# Side-chain swaps in a minibinder for YtxJ

The target is the bacterial bacillithiol system redox-active protein YtxJ.

Target sequence: MMKQMPNTLRPLRSITAFEKAIAESNEKVVLIFKHSNSCDLSAMALDEVTQHVEQASSLTIYYLITVQSERKVSNEVSERLCIPHATPQIILVRNGKALWSASHLQITRETLREAEATHTQTATVPNT

Starting binder: NILSNPKYRRRIDEAVYDPEVAFAMFGGYDDPYATPRQRRYDRRNREAELRELRRQYRALRRQ

Backbone model:
């Protein structure tokens, strides 16, 4: 069965993939979303994140960790970025550092848009 | 504000006021092979997450 993940919300399944994501954060904003399959609050947050990703610009790279199947990666993210684990949780990474994170009720399309605007910097992006 | 959405409000209210609902909501059963050390860590983490959820809920209610 083919995967049906959105093009921009990419599964993060290994420590090596996480190291690649850290390197990518030197060029673009990277958002890492931690999701739990057995958590209603995580399902609500996933709905918000998915809607945001569908309308987001190509300036941000989006990753998904499903904690039940990628526990080692989830733990490594918390340790490497110094962000205590939570689900749902989203972490914004630039230049290998967590610059913003949100968990639980804080994860909305509005807060995602605000965080990206704040940490992407600069003047208004021209309309295409 | 996530609490303004009726779809989510009822479930969040339940989790804030009922520890068993909160436990289920945070994925209380994650790893059937967890060691005792991992289980102690997971328990502490769930308690911390519930405290944070309640803090966020109170902050949103004040808005």
């Amino acid at each position: 069965m083919m995967k049906q993940m959105p093009n921009t919300l990419r599964p993060l399944r290994s420590i090596t993939a996480f190291e690649k994501a850290i390197a990518e954060s030197n060029e673009k904003v990277v958002l890492i979303f931690k999701h739990s399959n057995s958590c209603d609050l995580s399902a609500m947050a996933l709905d918000e994140v998915t809607q945001h990703v569908e309308q987001a610009s190509s300036l941000t790279i989006y990753y998904l960790i499903t904690v039940q199947s990628e526990r080692k990666v989830s733990n490594e993210v918390s340790e490497r970025l110094c962000i205590p684990h939570a689900t749902p949780q989203i972490i914004l990474v630039r230049n290998g550092k967590a610059l913003w994170s949100a968990s639980h009720l804080q994860i909305t399309r509005e807060t995602l848009r605000e965080a990206e605007a704040t940490h992407t910097q600069t003047a208004t992006v021209p309309n295409t | 504000n996530i609490l303004s959405n009726p779809k989510y409000r009822r479930r969040i209210d339940e989790a804030v006021y009922d520890p068993e609902v909160a436990f289920a909501m945070f994925g209380g059963y994650d790893d059937p092979y967890a060691t005792p050390r991992q289980r102690r860590y997971d328990r502490r983490n769930r308690e911390a997450e519930l405290r944070e959820l309640r803090r966020q809920y109170r902050a949103l209610r004040r808005q």

Every structure here is computed, and every verdict on binding is drawn from those models rather than from measurement.

## Binder helices 1 and 3 and the target's H104 loop

Round 1. What happens when the binder takes two lysines, R11K in helix 1 and E49K in helix 3?

Result: The pair is predicted to be very harmful compared with the starting design, our reference until something beats it. In the reference, R11 lies against target D40 and M44 and forms a salt bridge with D40. Binder E49 rests on target A86 and H104, hydrogen bonding to H104 and the T87 backbone. The variant has no reliable binding position. Reversing the charge at 49 is the more drastic change, but either swap could contribute.

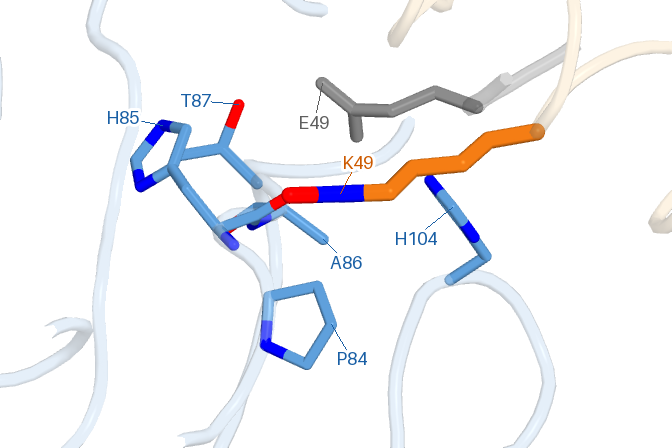
E49K beside target H85, A86, T87 and H104, with the old side chain gray, the new one orange and target residues blue. Throughout, dashed lines are the polar contacts of just the one model drawn; some don't hold up in repeat predictions, and the text doesn't count them.

Round 2. What does trimming that glutamate do, with E49A alone?

Result: This swap is predicted to be very harmful. Alanine's methyl group cannot make the hydrogen bonds to target T87 and H104, and the binder no longer docks convincingly. The glutamate seems to act as an anchor.

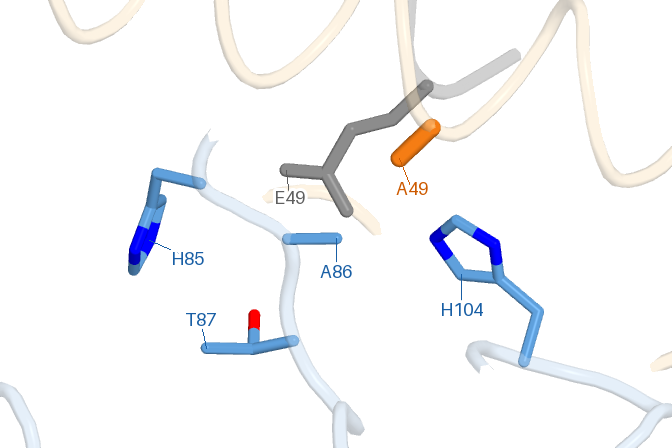
E49A, overlaid on the reference pose, near target H85, A86, T87 and H104.

Round 3. How do Y8M in helix 1 and E52Y in helix 3 fare together?

Result: They are predicted to be strongly harmful. Binder Y8 leans on target M44 and hydrogen bonds to D47, while binder E52 touches target H104. Methionine lacks tyrosine's hydroxyl, and position 52 trades a charge for a bulky ring. The variant's placement is too uncertain to show which matters more.

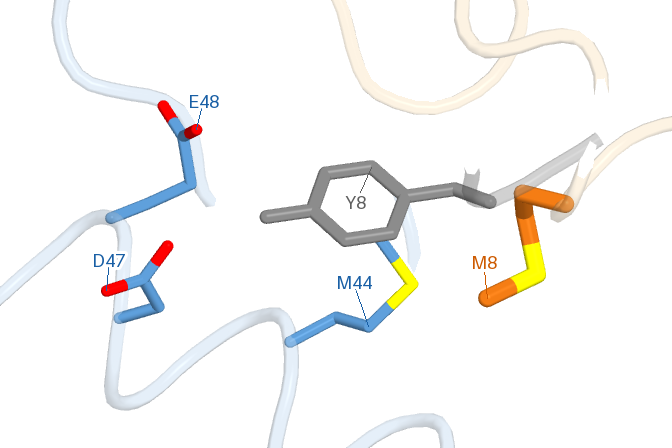
Y8M with target M44, D47 and E48.

Round 4. Can a hydrophobic residue of similar size replace a glutamine in helix 3, as in Q56L?

Result: Leucine is predicted to be very harmful here. Q56 nestles against target L105 and Q106, hydrogen bonding to the backbone of S103 and L105 and the side chains of S103 and Q106. An amide can both donate and accept hydrogen bonds. Leucine's side chain does neither, which probably explains why no dependable pose emerges.

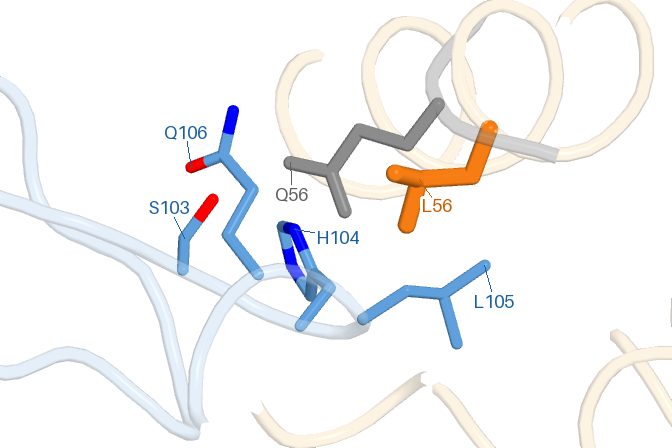
Q56L, placed on the reference pose, beside target S103 through Q106.

Round 5. What about Q56Y, combined with F26H in the loop after helix 2?

Result: The combination is predicted to be severely harmful. Binder F26 sits against target L41 and H104, and histidine offers a smaller, more polar ring. Tyrosine at 56 can hydrogen bond, but with a different reach and geometry from glutamine. Either might account for the binder's uncertain placement.

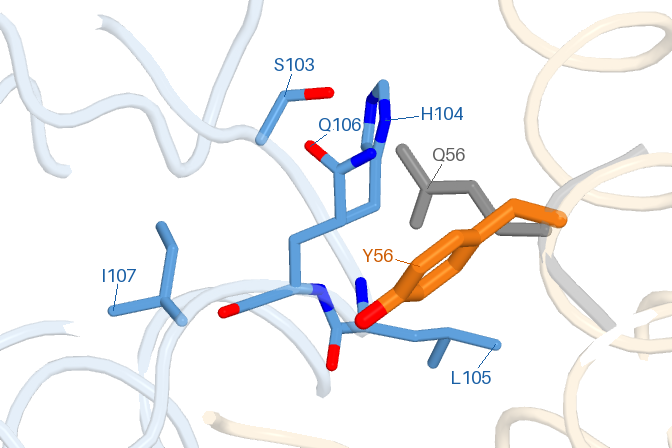
Q56Y, overlaid on the reference pose, with target S103 through I107.

Round 6. How does an aromatic ring do at position 49, with E49Y?

Result: E49Y is predicted to be very harmful. A ring could in principle stack on target H104, yet no credible complex appears. Tyrosine's hydroxyl is probably a poor substitute for the carboxylate that engages both that histidine and the target's T87 backbone.

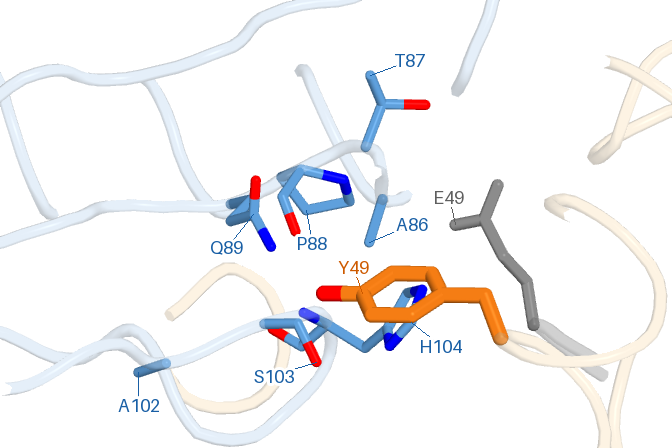
E49Y, set on the reference pose, among target residues including A86, T87, Q89 and H104.

Round 7. Does E49A behave differently alongside D30E, in the loop before helix 3?

Result: Together they are again predicted to be very harmful. Binder D30 only grazes target S38, and lengthening it by one carbon does not make up for the missing glutamate at 49. Since E49A already unsettles the pose alone, we learn little about D30E.

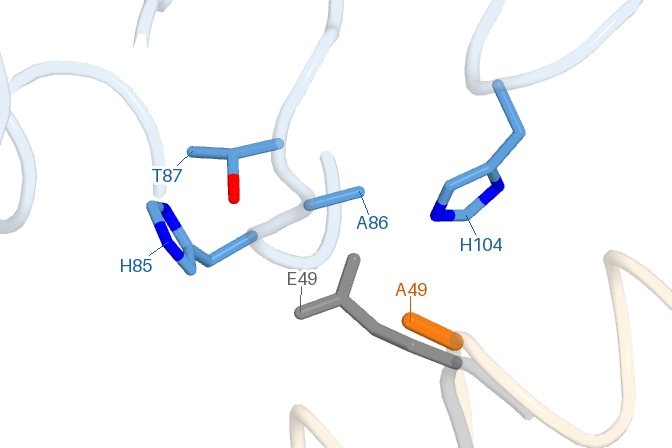
E49A, superimposed on the reference pose, facing target H85, A86, T87 and H104.

Round 8. What follows from E49R and L53M, a turn apart on helix 3?

Result: This pair is predicted to be harmful, though less so than the earlier swaps. R49 finds no lasting partner, while M53 keeps leucine's contact with target L105. Binder I2 leaves target L105, and binder D42 loses its salt bridge to target R71. Binder Q56 gives up a hydrogen bond to the target's S103 side chain and gains one to its Q106 backbone, while binder Y8 settles against target D47. Losing E49 is the likeliest cost, but the contacts do not explain why this variant still docks.

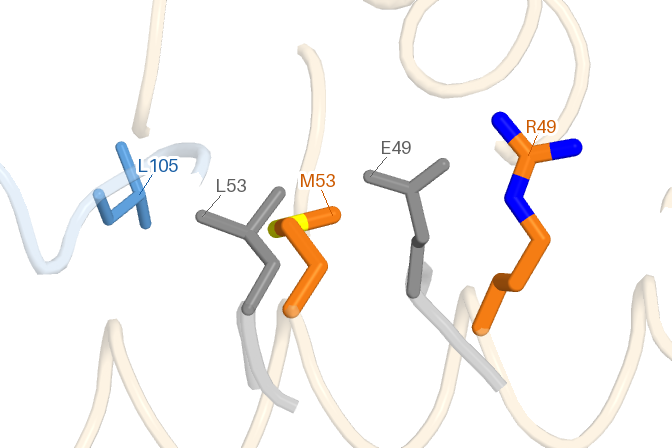
E49R and L53M with target L105, the old binder overlaid on the new pose.

## In and around the target's L105 patch

Round 9. Does it matter if an acidic side chain in helix 1 grows by one carbon, with D13E?

Result: D13E is predicted to be very helpful, and this design becomes the reference. Neither aspartate nor glutamate at 13 keeps any consistent contact with the target, and binder I2 drops its contact with target L105, so the contacts do not explain the gain. Glutamate generally suits helices better than aspartate and may steady helix 1, though that is an inference.

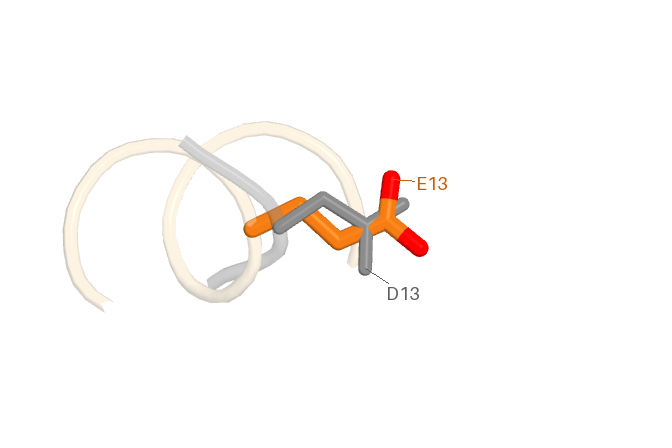
D13E, with no target residue close enough to be drawn.

Round 10. With E13 carried forward, what does L53F do in helix 3?

Result: The larger residue is predicted to be harmful. In the reference, L53 touches target L41 and L105. Phenylalanine keeps L105 but exchanges L41 for H104, and binder F26 also loses target L41. Binder I2 returns to target L105. Leucine's branched shape may fit between the target's leucines better than a flat ring.

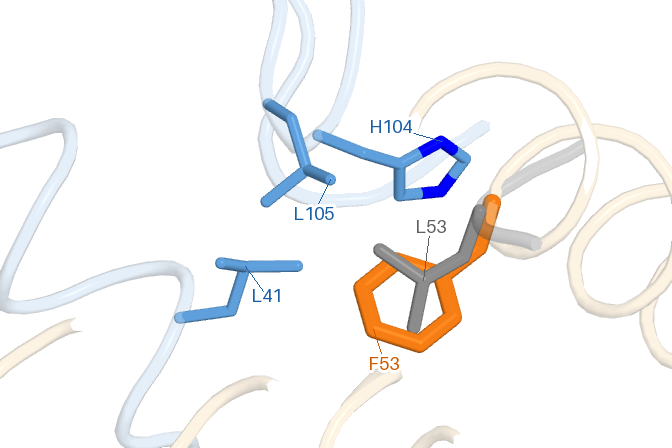
L53F among target L41, H104 and L105.

Round 11. How does Q56L fare on this reference when paired with D42E, also in helix 3?

Result: The two swaps are predicted to be very harmful. Binder D42 has no regular partner in this reference, whereas Q56 still hydrogen bonds to target S103 and L105. The binder cannot be placed reliably, and round 4 suggests that losing the glutamine is enough to cause this.

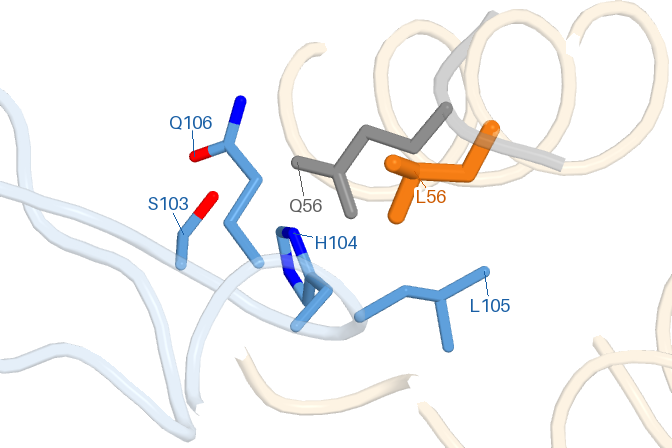
Q56L, overlaid on the reference pose, near target S103, H104, L105 and Q106.

Round 12. What does E52Y do by itself?

Result: Even alone, it is predicted to be very harmful. Here E52 merely brushes target S103, H104 and Q106, so lost contacts hardly explain why the pose becomes uncertain. The ring may crowd this edge of the interface, or the negative charge may matter within the arginine-rich helix. E52Y could therefore account for round 3, leaving the effect of Y8M unknown.

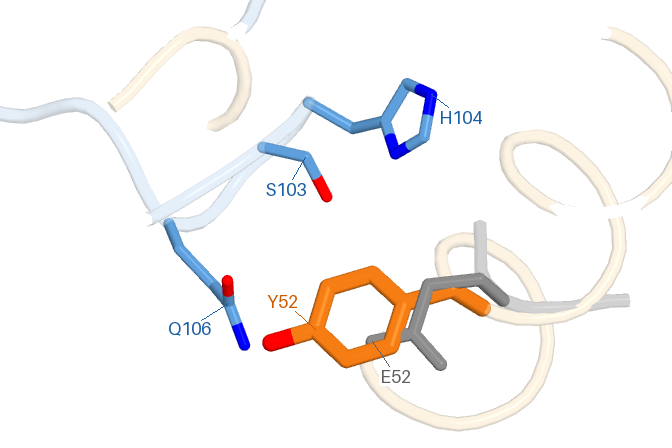
E52Y, placed on the reference pose, beside target S103, H104 and Q106.

## The binder's long loop and helix 3

Round 13. What if the loop trades a charge for a small hydrophobic group, with D30V?

Result: The swap is predicted to be harmless, with no clear benefit, and is not kept. D30 has no persistent contact in this reference, while V30 hydrogen bonds to target R71 through its backbone. Such a bond does not require valine, and the side chain here seems to matter little.

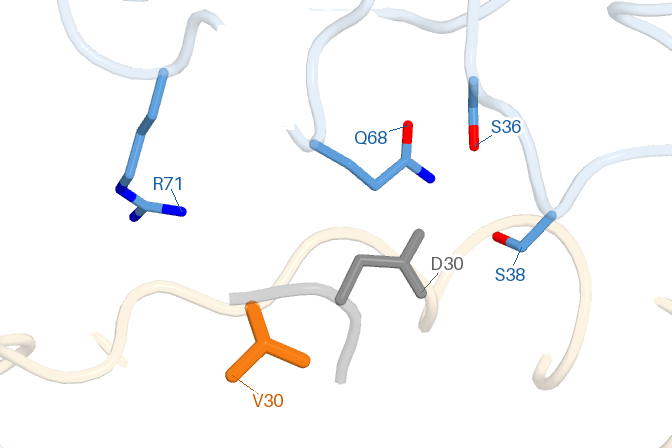
D30V with target S36, S38, Q68 and R71.

Round 14. Can a branched hydrophobic residue serve at 49, as in E49I?

Result: Isoleucine is predicted to be very harmful. It could offer a greasy surface to target A86 and H104, but no side-chain hydrogen bonds, and the binder finds no convincing position. With small, aromatic and branched replacements all faring badly, glutamate's polar tip looks like the feature that counts.

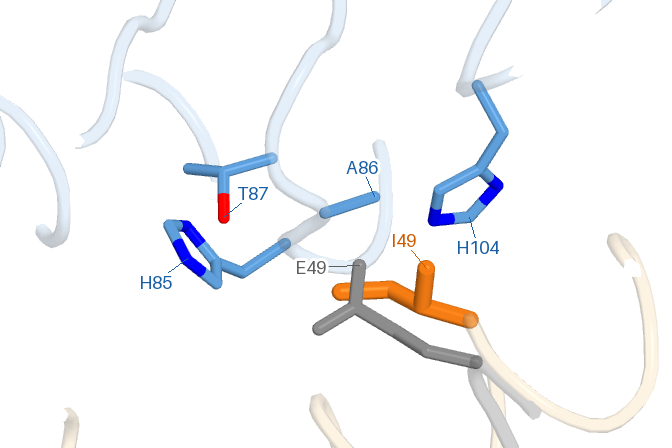
E49I, overlaid on the reference pose, near target H85, A86, T87 and H104.

Round 15. What comes of Q56T and L60F, toward the C-terminus of helix 3?

Result: This double swap is predicted to be strongly harmful. Both original residues touch target L105. Threonine is polar but probably too short to reproduce glutamine's hydrogen bonds, and phenylalanine adds bulk a turn away. With no trustworthy pose and neither swap tried alone, their effects cannot be separated.

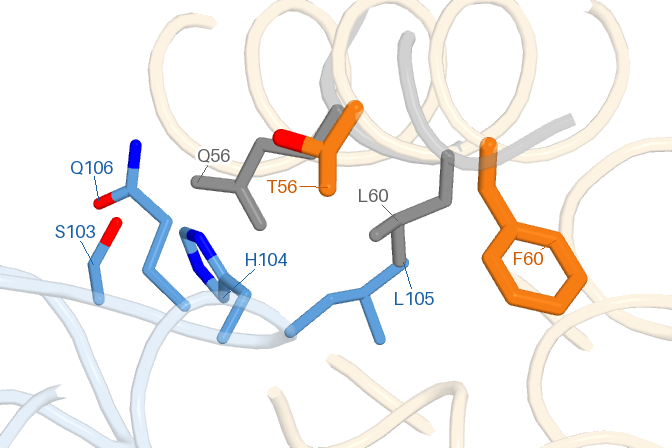
Q56T and L60F, set on the reference pose, beside target S103 through Q106.

## Around target D40 and L41

Round 16. How does the binder respond to a charge reversal in helix 1, R11E?

Result: The reversal is predicted to be harmless, and the reference stays as it is. In this reference, R11 rests on target D40 and M44 without the starting design's salt bridge. E11 still touches D40, bringing like charges together, while binder I12 gains a contact with target L41. That gain may offset some repulsion, but either way a positive charge at 11 appears dispensable.

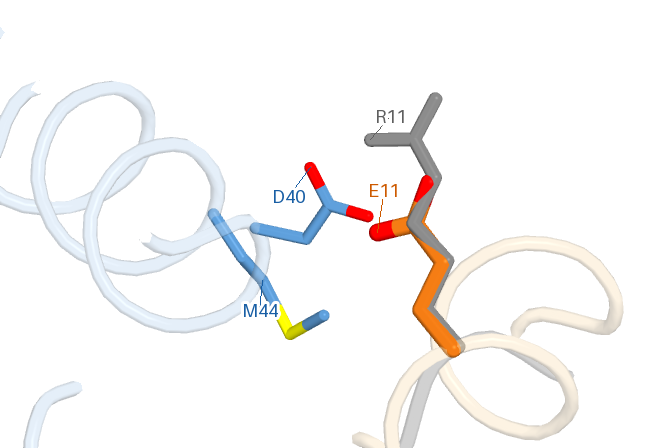
R11E next to target D40 and M44.

Round 17. What do R11I and Y17G, both in helix 1, do together?

Result: The pair is predicted to be helpful, and both swaps join E13 in the new reference. Where arginine touches target D40 and M44, I11 touches D40 and L41, the latter a natural partner for a hydrophobic side chain. Position 17 has no consistent target contact before or after.

Elsewhere, the backbone of binder G27 gains hydrogen bonds to target H85 and T87, and binder I2 regains target L105. Binder M25 loses target D40, and binder F26 loses target L41. The binder seems to settle a little differently, but neither swap can be credited alone.

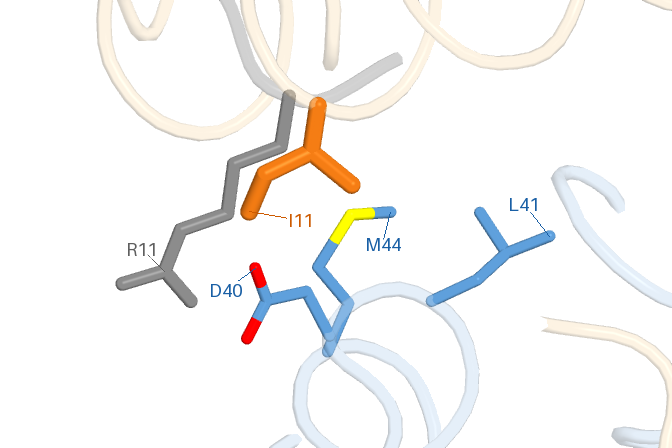
R11I with target D40, L41 and M44.

Round 18. What is the effect of two glutamates on helix 3, L53E and Y57E?

Result: They are predicted to be very harmful and are not kept. Binder L53 is tucked against target L41, H104 and L105, whereas binder Y57 only skims L105. The variant has no dependable pose. Burying a charge among leucines is costly, so L53E is the likelier cause, though it is not tested alone.

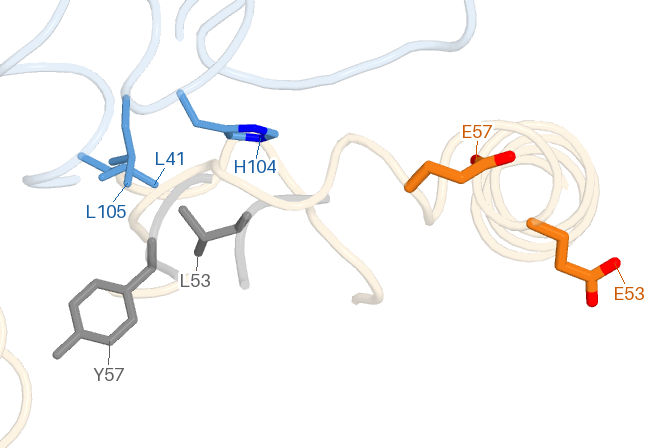
L53E and Y57E, overlaid on the reference pose, near target L41, H104 and L105.

## The whole interface

The best design overall carries R11I, D13E and Y17G. It is predicted to be far better than the starting binder, and its interface is modelled with confidence.

Final binder: NILSNPKYRRIIEEAVGDPEVAFAMFGGYDDPYATPRQRRYDRRNREAELRELRRQYRALRRQ

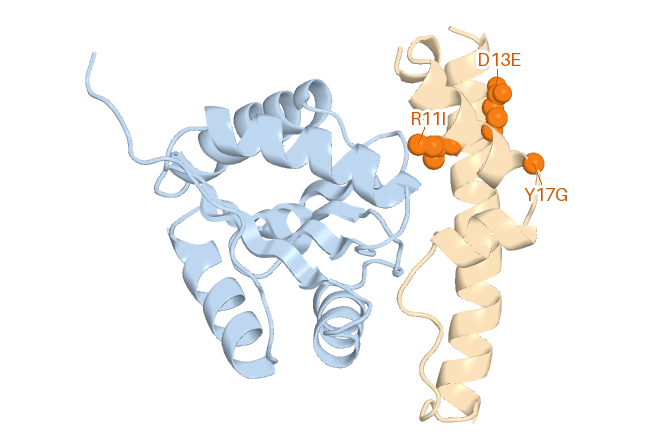
The final complex, with the target pale blue, the binder pale orange and the side chains that differ from the start as orange spheres.

The predictions favor two polar anchors on binder helix 3: a glutamate at 49 for target H104 and the T87 backbone, and a glutamine at 56 for target S103, L105 and Q106. Every variant that replaces either fares worse.

Around them, the models favor hydrophobic cover. Binder L53 meets target L41, H104 and L105, with binder I2, I12 and L60 also on L105. Binder Y8 and I12 cover target M44, while binder I11 and M25 meet target L41. The binder's loop adds backbone hydrogen bonds to target R71, H85 and T87. Binder positions 11 and 30 tolerate different chemistry, and glutamate is favored over aspartate at 13 despite having no lasting target contact.

The predictions argue against phenylalanine at binder position 53, tyrosine at 52 and, less certainly, a charge at 53. Above all, they favor keeping the hydrogen-bonding side chains of E49 and Q56, with a leucine between them.